User: The target is a DUF5615 domain-containing protein from Actinomycetota.

Target sequence: MRFLIDEMFPPVACVRLGELGHDAVHVRDRGVEACPDQDVAAVAAREGRVLVTENVKDFAAERDLVVVCVLKSRLPAQGMGPHLADLLDGWASANSQPYVGLHWPKTSG

Starting minibinder: SEVLKIKVENMYKEAKNGIGKEDLKEMLRVYGDPFKGNKLFQKAVKLMMEIADSSAKGVEKILYAFLRYLNGEISEKTFLRIARRIVEKYKNQ

This is the structural model for those sequences.
């Protein structure tokens, strides 16, 4: 699956997602780190990527995005990147063609 | 309208997929804000929030009933009666 990982998550999540067979990029790799949410949404839409963010409320009005909400508090502080990647891999396996809108993946250990 | 129906369908799917209770409350807040002008939906969100801590299944059932209302299968009055019974059932469990 193609992902855009928001700034609150470590870029190493993209490395682990790549090892799992996904195409993942971080917002810093697209020059939209610390940019307004509309700029982040535009990259995700242009590149056909699932946006992964803690702040889904800021993207609730988007009509053309698949957005996955992951709270940092729901992830271990040590190894957050790899844990996020494993969570997203499990979600993608269960949602191969996700509907446009907001998603809250199950947290599993 | 059609936008609300799509969003309620998505909420129903998330509730069925085993959303955690804190995420469920966030979902209800996030979708509640854009539809502040729909009085019936606001009542539904309030009722669902009353049981969100105790039952994602109860929230799923209210969302399904609201979809039946939006599809013209039941009236507003019937929806509210169903939703209140669901809250009563799950609030005490």
């Amino acid at each position: 699956m193609r992902f855009l990982i928001d700034e609150m998550f470590p870029p190493v999540a993209c490395v682990r997602l790549g090892e799992l067979g996904h195409d993942a990029v971080h917002v810093r790799d697209r020059g939209v780190e610390a940019c307004p949410d509309q700029d982040v949404a535009a990259v995700a839409a242009r590149e056909g990527r699932v946006l992964v963010t803690e702040n889904v409320k800021d993207f609730a009005a988007e009509r053309d995005l698949v957005v996955v909400c992951v709270l940092k508090s729901r992830l271990p502080a040590q190894g957050m990147g790899p844990h996020l990647a494993d969570l997203l891999d499990g979600w993608a396996s269960a949602n191969s063609q996700p509907y446009v809108g907001l998603h809250w993946p199950k947290t599993s250990g | 309208s059609e936008v609300l129906k799509i969003k309620v369908e998505n909420m129903y799917k998330e509730a069925k997929n085993g959303i955690g209770k804190e995420d469920l409350k966030e979902m209800l807040r996030v979708y509640g804000d854009p539809f502040k002008g729909n009085k019936l939906f606001q009542k539904a969100v309030k009722l669902m929030m009353e049981i969100a801590d105790s039952s994602a299944k109860g929230v799923e059932k209210i969302l399904y009933a609201f979809l039946r209302y939006l599809n013209g299968e039941i009236s507003e009055k019937t929806f509210l009666r169903i939703a209140r019974r669901i809250v009563e059932k799950y609030k005490n469990q």

Model: All structures and binding effects here are computed predictions, not experimental measurements.

User: Would Lys13Leu be a step backward for this binder?

Model: No, the prediction is more like standing still. Either side chain, on binder helix 1, rests against target Tyr99, so the charge seems dispensable. Despite new hydrogen bonds elsewhere, the starting design remains our reference.

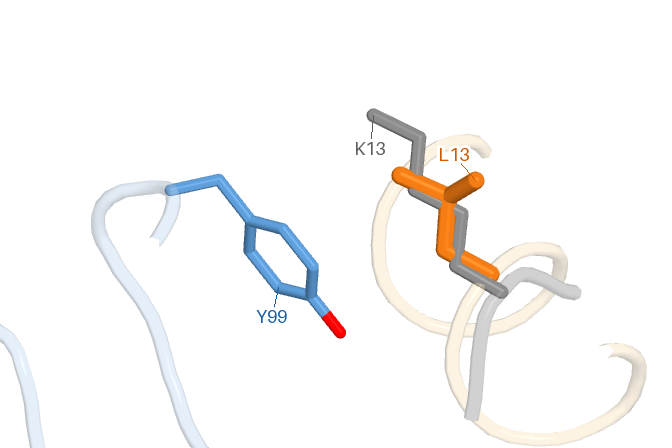
Lys13Leu beside target Tyr99, with the old side chain gray, the new one orange and target residues blue. Each close-up shows one of several predicted models, with close polar atoms joined by dashes; some don't hold up in repeat predictions, and the text doesn't count them.

User: Claim: the Asn10Phe plus Glu26Gln variant and the reference bind about equally. True or false?

Model: False; predicted binding is worse. Binder Asn10 hydrogen-bonds to target Tyr99 and Val100, while Glu26, on helix 2, only grazes target Val56 and Trp104. Losing asparagine's polar group may matter, but the variant has no reliable placement and neither mutation is isolated.

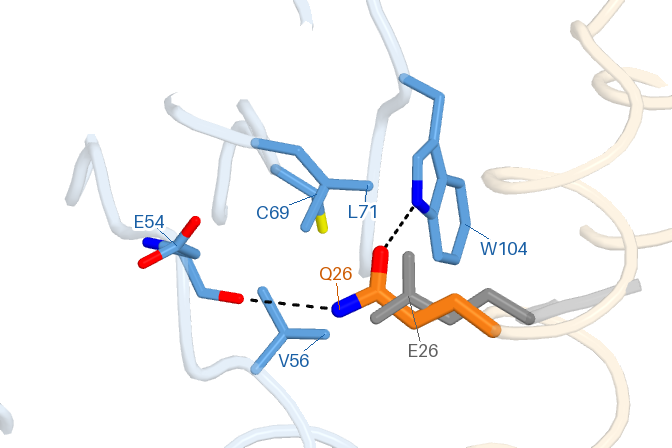
Glu26Gln near target Val56, Leu71 and Trp104.

User: My colleague thinks Val30Asp binds more poorly than the reference. Is that true?

Model: Yes, the predictions agree. Val30, on binder helix 2, lies against target Lys57. Aspartate could in principle pair with lysine, yet no dependable pose emerges, suggesting that nonpolar packing matters more here.

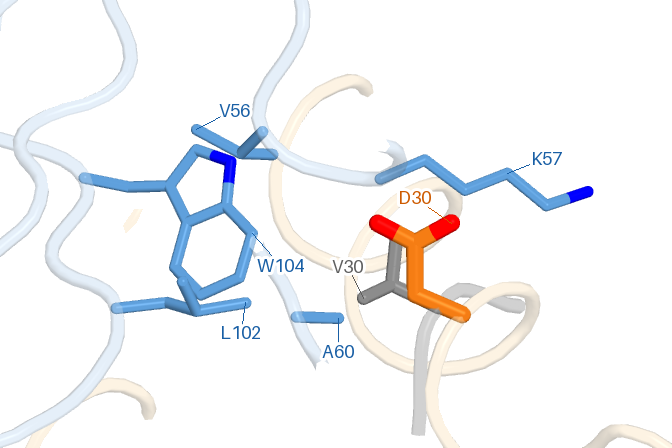
Val30Asp overlaid on the earlier pose, near target Val56, Lys57 and Ala60.

User: Is Tyr31Met likely to make the binder stickier?

Model: No, it is predicted to be less sticky. Tyr31, on binder helix 2, contacts target Leu102 and Trp104. Flexible methionine may be a poor substitute for a flat ring, though its placement is uncertain.

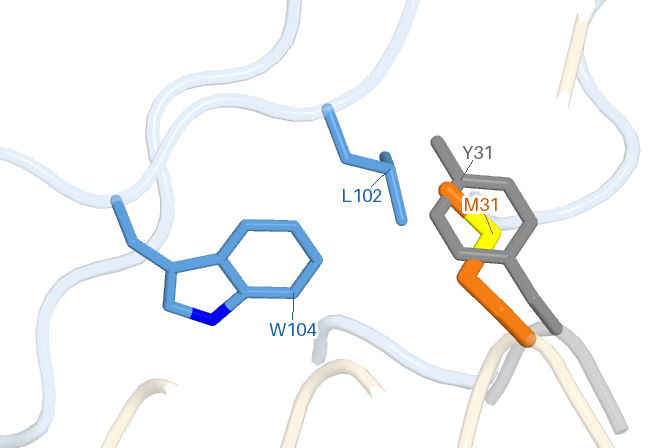
Tyr31Met beside target Leu102 and Trp104.

User: Say whether Glu14Gly raises binding.

Model: It doesn't; it lowers predicted binding. Glu14, on binder helix 1, packs against and hydrogen-bonds to target Tyr99, His103 and Trp104. Glycine removes that side chain and may loosen the helix; no clear pose results.

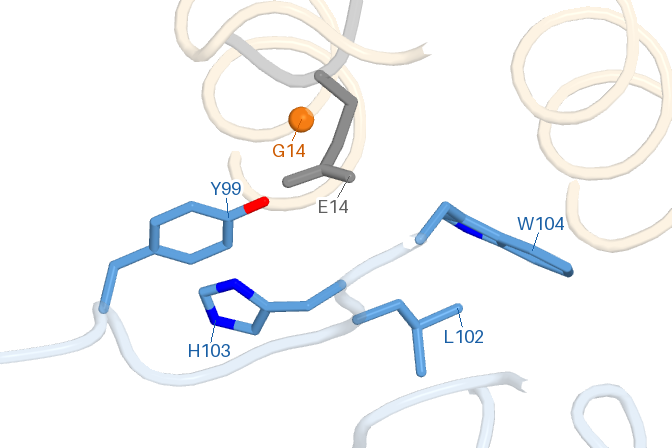
Glu14Gly among target Tyr99, Leu102, His103 and Trp104.

User: Would Glu14Val be a step backward?

Model: No, a predicted step forward. Valine gives up glutamate's hydrogen bonds and nestles against target Leu102, His103 and Trp104, which seem to suit a compact hydrophobic group. The pose shifts: binder Ile6 reaches target Ala61 and Arg63, and binder Lys7 reaches Ala60. Meanwhile, binder Asn10 leaves target Tyr99, and binder Tyr31 leaves Trp104. This becomes the reference.

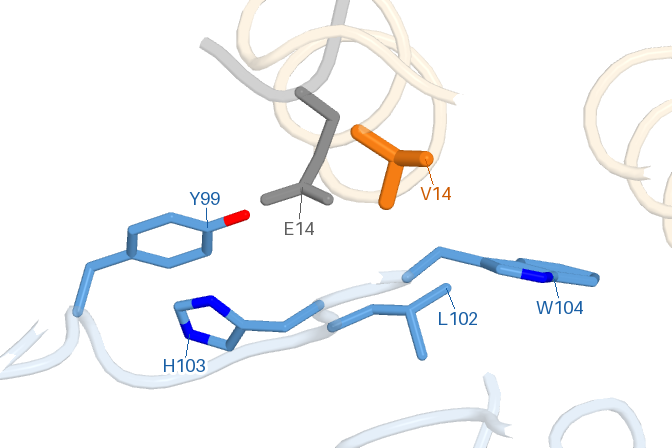
Glu14Val among target Tyr99, Leu102, His103 and Trp104.

User: Claim: adding Asn10Ile and Glu26Thr leaves binding about equal. True or false?

Model: False; computed binding is far worse, with no trustworthy pose. In the reference, binder Asn10 hydrogen-bonds to the backbone of target Ala60 and Leu102, and binder Glu26 leans on Leu71 and Trp104. Isoleucine's side chain cannot make those bonds and threonine is shorter than glutamate, so either could be responsible.

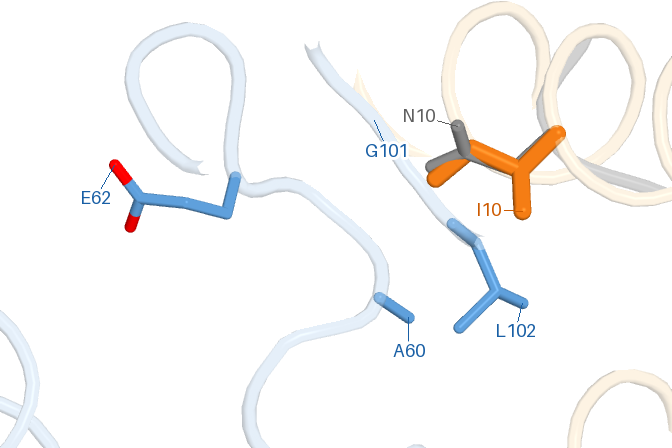
Asn10Ile overlaid on the earlier pose, near target Ala60, Glu62 and Leu102.

User: My colleague expects Asp23Trp with Glu26Leu to weaken binding. Do you agree?

Model: Yes, the predicted loss is large. Asp23, on binder helix 2, forms a salt bridge with target Arg74 and a hydrogen bond with Trp104. Tryptophan replaces its charge with bulk, while leucine alters the side chain facing target Leu71. The pose is unresolved, and the two effects cannot be separated.

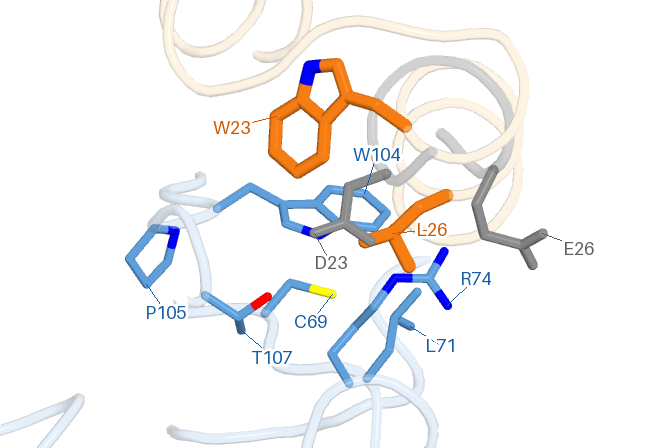
Asp23Trp and Glu26Leu overlaid on the earlier pose, near target Leu71, Arg74 and Trp104.

User: Are Asn17Ile and Asp23Trp together likely to make the binder stickier?

Model: No, far less sticky by prediction, with no settled pose. Asn17, on binder helix 1, hydrogen-bonds to target Tyr99, so this pair removes the polar partners of both target Tyr99 and Arg74. Either loss could matter.

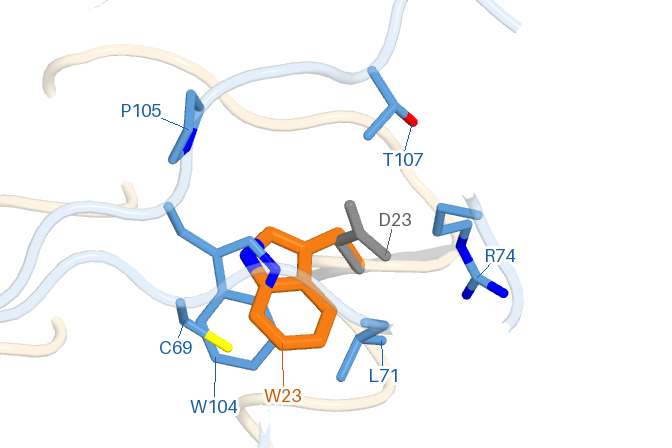
Asp23Trp overlaid on the earlier pose, near target Leu71, Arg74 and Trp104.

User: Say whether Val3Glu raises binding.

Model: It doesn't; modelled binding falls sharply. Val3, early in binder helix 1, only brushes target Ala61, and the variant cannot be placed reliably. The contacts don't explain so large a drop.

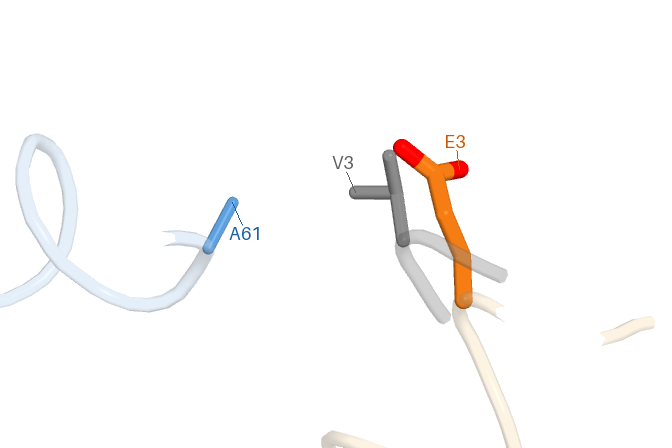
Val3Glu beside target Ala61.

User: Would Val3Ser be a step backward?

Model: Yes, predicted binding worsens greatly, again without a clear pose. Serine is small and neutral, so charge near target Ala61 cannot explain both rounds. The position may need nonpolar character.

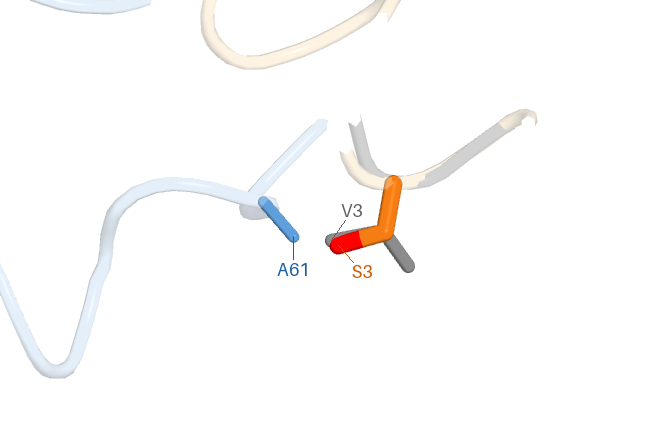
Val3Ser overlaid on the earlier pose, beside target Ala61.

User: Claim: Val14Gly with Asp23Trp binds about as well as the reference. True or false?

Model: False; it is predicted to bind far worse, and its placement is doubtful. The binder gives up both the valine against target Leu102, His103 and Trp104 and the charge facing target Arg74. This round cannot apportion the damage.

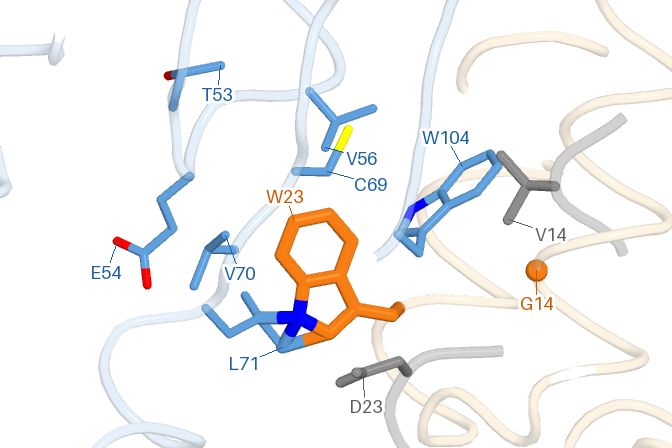
Asp23Trp and Val14Gly, with target Val56, Leu71 and Trp104.

User: Is it true, as my colleague thinks, that Val14Arg binds more poorly?

Model: Yes, far more poorly in the predictions, with no convincing pose. Long, charged arginine probably fits badly where valine meets target Leu102, His103 and Trp104. Valine's advantage over glutamate and glycine likewise points to compact nonpolar packing.

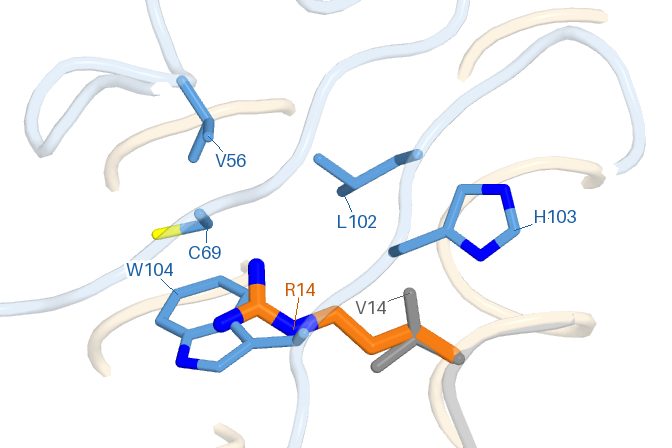
Val14Arg overlaid on the earlier pose, near target Leu102, His103 and Trp104.

User: Is Met27Phe likely to make the binder stickier?

Model: No, expected binding weakens. Both side chains, on binder helix 2, touch target Trp104, but binder Asn10 loses its hydrogen bond to the target's Leu102 backbone. The rigid ring may disturb the neighboring fit.

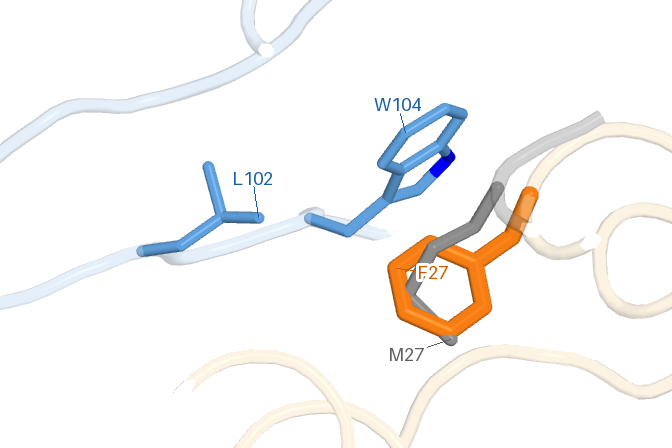
Met27Phe beside target Leu102 and Trp104.

User: Say whether Tyr31Phe raises binding.

Model: It does, by a large predicted margin. The ring keeps its contacts with target Ala60 and Leu102 and adds Val56, while binder Asn10 gains a hydrogen bond to the target's Glu62 backbone. Shedding the hydroxyl plausibly suits this nonpolar patch. The mutation joins Glu14Val in the reference.

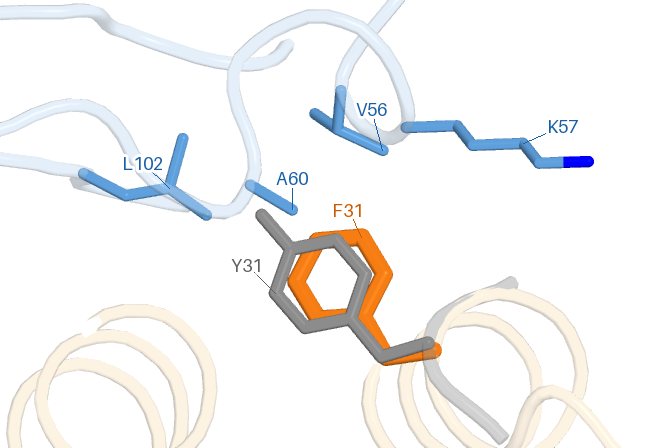
Tyr31Phe among target Val56, Lys57, Ala60 and Leu102.

User: Would Val3Leu be a step backward?

Model: No, predicted binding stands about still, so the reference keeps valine. Leucine likewise just skims target Ala61. Its tolerance fits a nonpolar preference here, though the contacts don't reveal why.

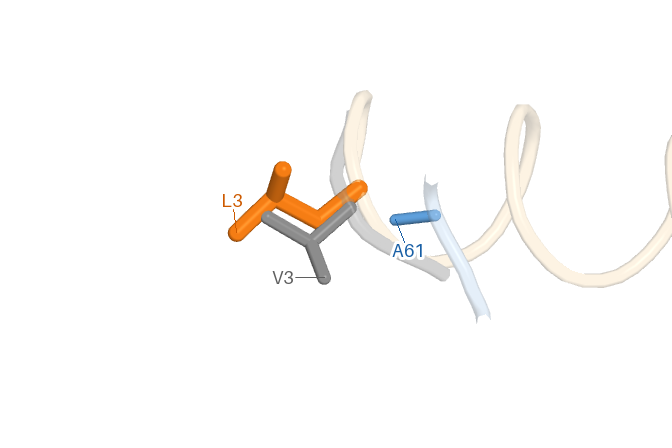
Val3Leu beside target Ala61.

User: Claim: the Thr78Glu variant and the reference bind about equally. True or false?

Model: True, according to the predictions. Neither side chain, on binder helix 5, makes lasting contact with the target. Threonine stays.

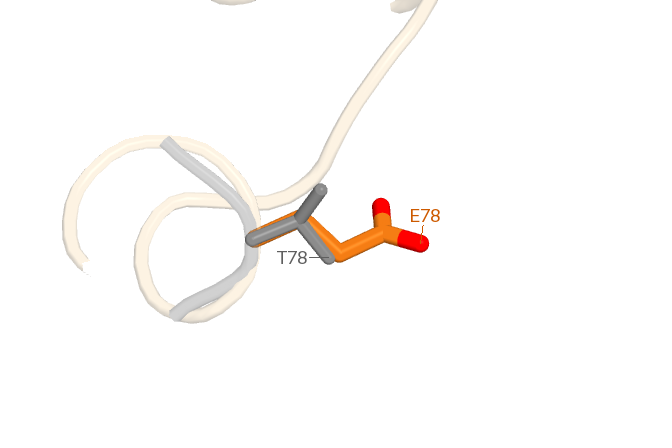
Thr78Glu, with no target residue close enough to draw.

User: My colleague thinks Pro34Glu with Arg81Lys binds more poorly. What is your opinion?

Model: It is predicted to bind more strongly, and both mutations enter the reference. Glu34, on binder helix 2, packs against target Lys57, where proline had no steady contact. Position 81, on binder helix 5, engages the target neither before nor after.

Binder Lys7 gains contact with target Ala61 and a hydrogen bond to the Lys57 backbone, and binder Lys13 bonds to the target's Val100 backbone. In exchange, binder Asn10, Glu26 and Phe31 lose their links to target Glu62, Trp104 and Leu102, respectively. An acidic group near lysine may help, but neither mutation is tested alone.

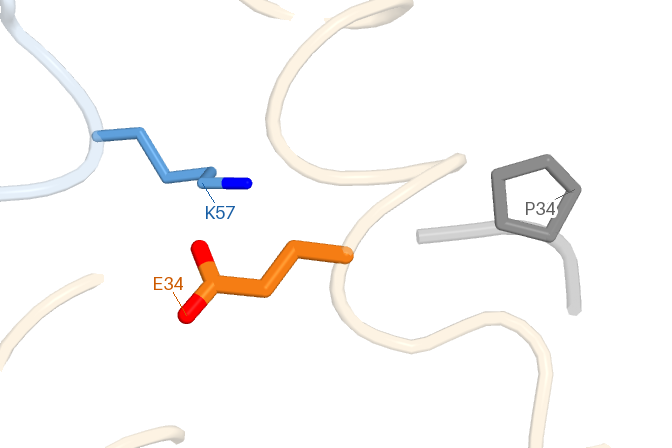
Pro34Glu beside target Lys57, with the old binder overlaid on the new pose.

User: Which design is best overall?

Model: The one carrying Glu14Val, Tyr31Phe, Pro34Glu and Arg81Lys. It is predicted to bind far better than the start, with a confidently modelled interface.

Final sequence: SEVLKIKVENMYKVAKNGIGKEDLKEMLRVFGDEFKGNKLFQKAVKLMMEIADSSAKGVEKILYAFLRYLNGEISEKTFLKIARRIVEKYKNQ

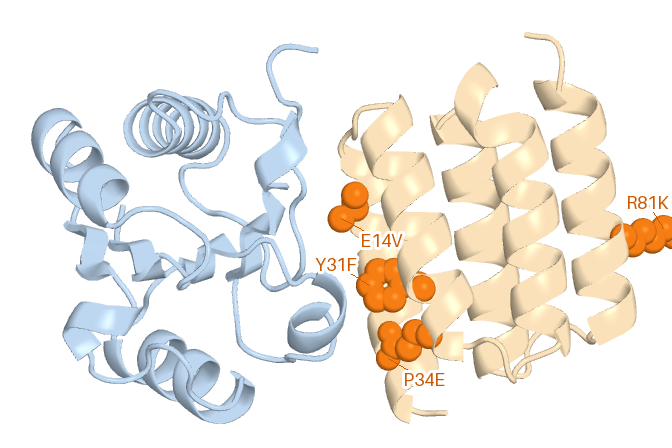
The final complex, with the target pale blue, the binder pale orange and side chains changed from the start as orange spheres.

User: What does this target want from a binder?

Model: The predictions favor a closely fitted hydrophobic center on binder helices 1 and 2. Compact Val14 meets target Leu102, His103 and Trp104; flexible Met27 and loop residue Ile19 cover target Trp104; and Phe31, a ring without a hydroxyl, meets target Val56, Lys57 and Ala60. Nonpolar binder Val30 adds packing against target Lys57, as binder Ile6 does against Ala61 and Arg63.

Around that center, the favored design has polar partners, though their individual contributions are untested: binder Asn10 and Lys7 for the target backbone, and acidic Asp23, Glu2 and Glu34 for target Arg74, Arg63 and Lys57, respectively.

On the binder, the predictions argue against polar residues at position 3, glycine or charge at 14, phenylalanine at 27, aspartate at 30 and methionine at 31. Hydrophobic replacements at 10 and tryptophan at 23 also look risky, though that evidence comes only from paired mutations.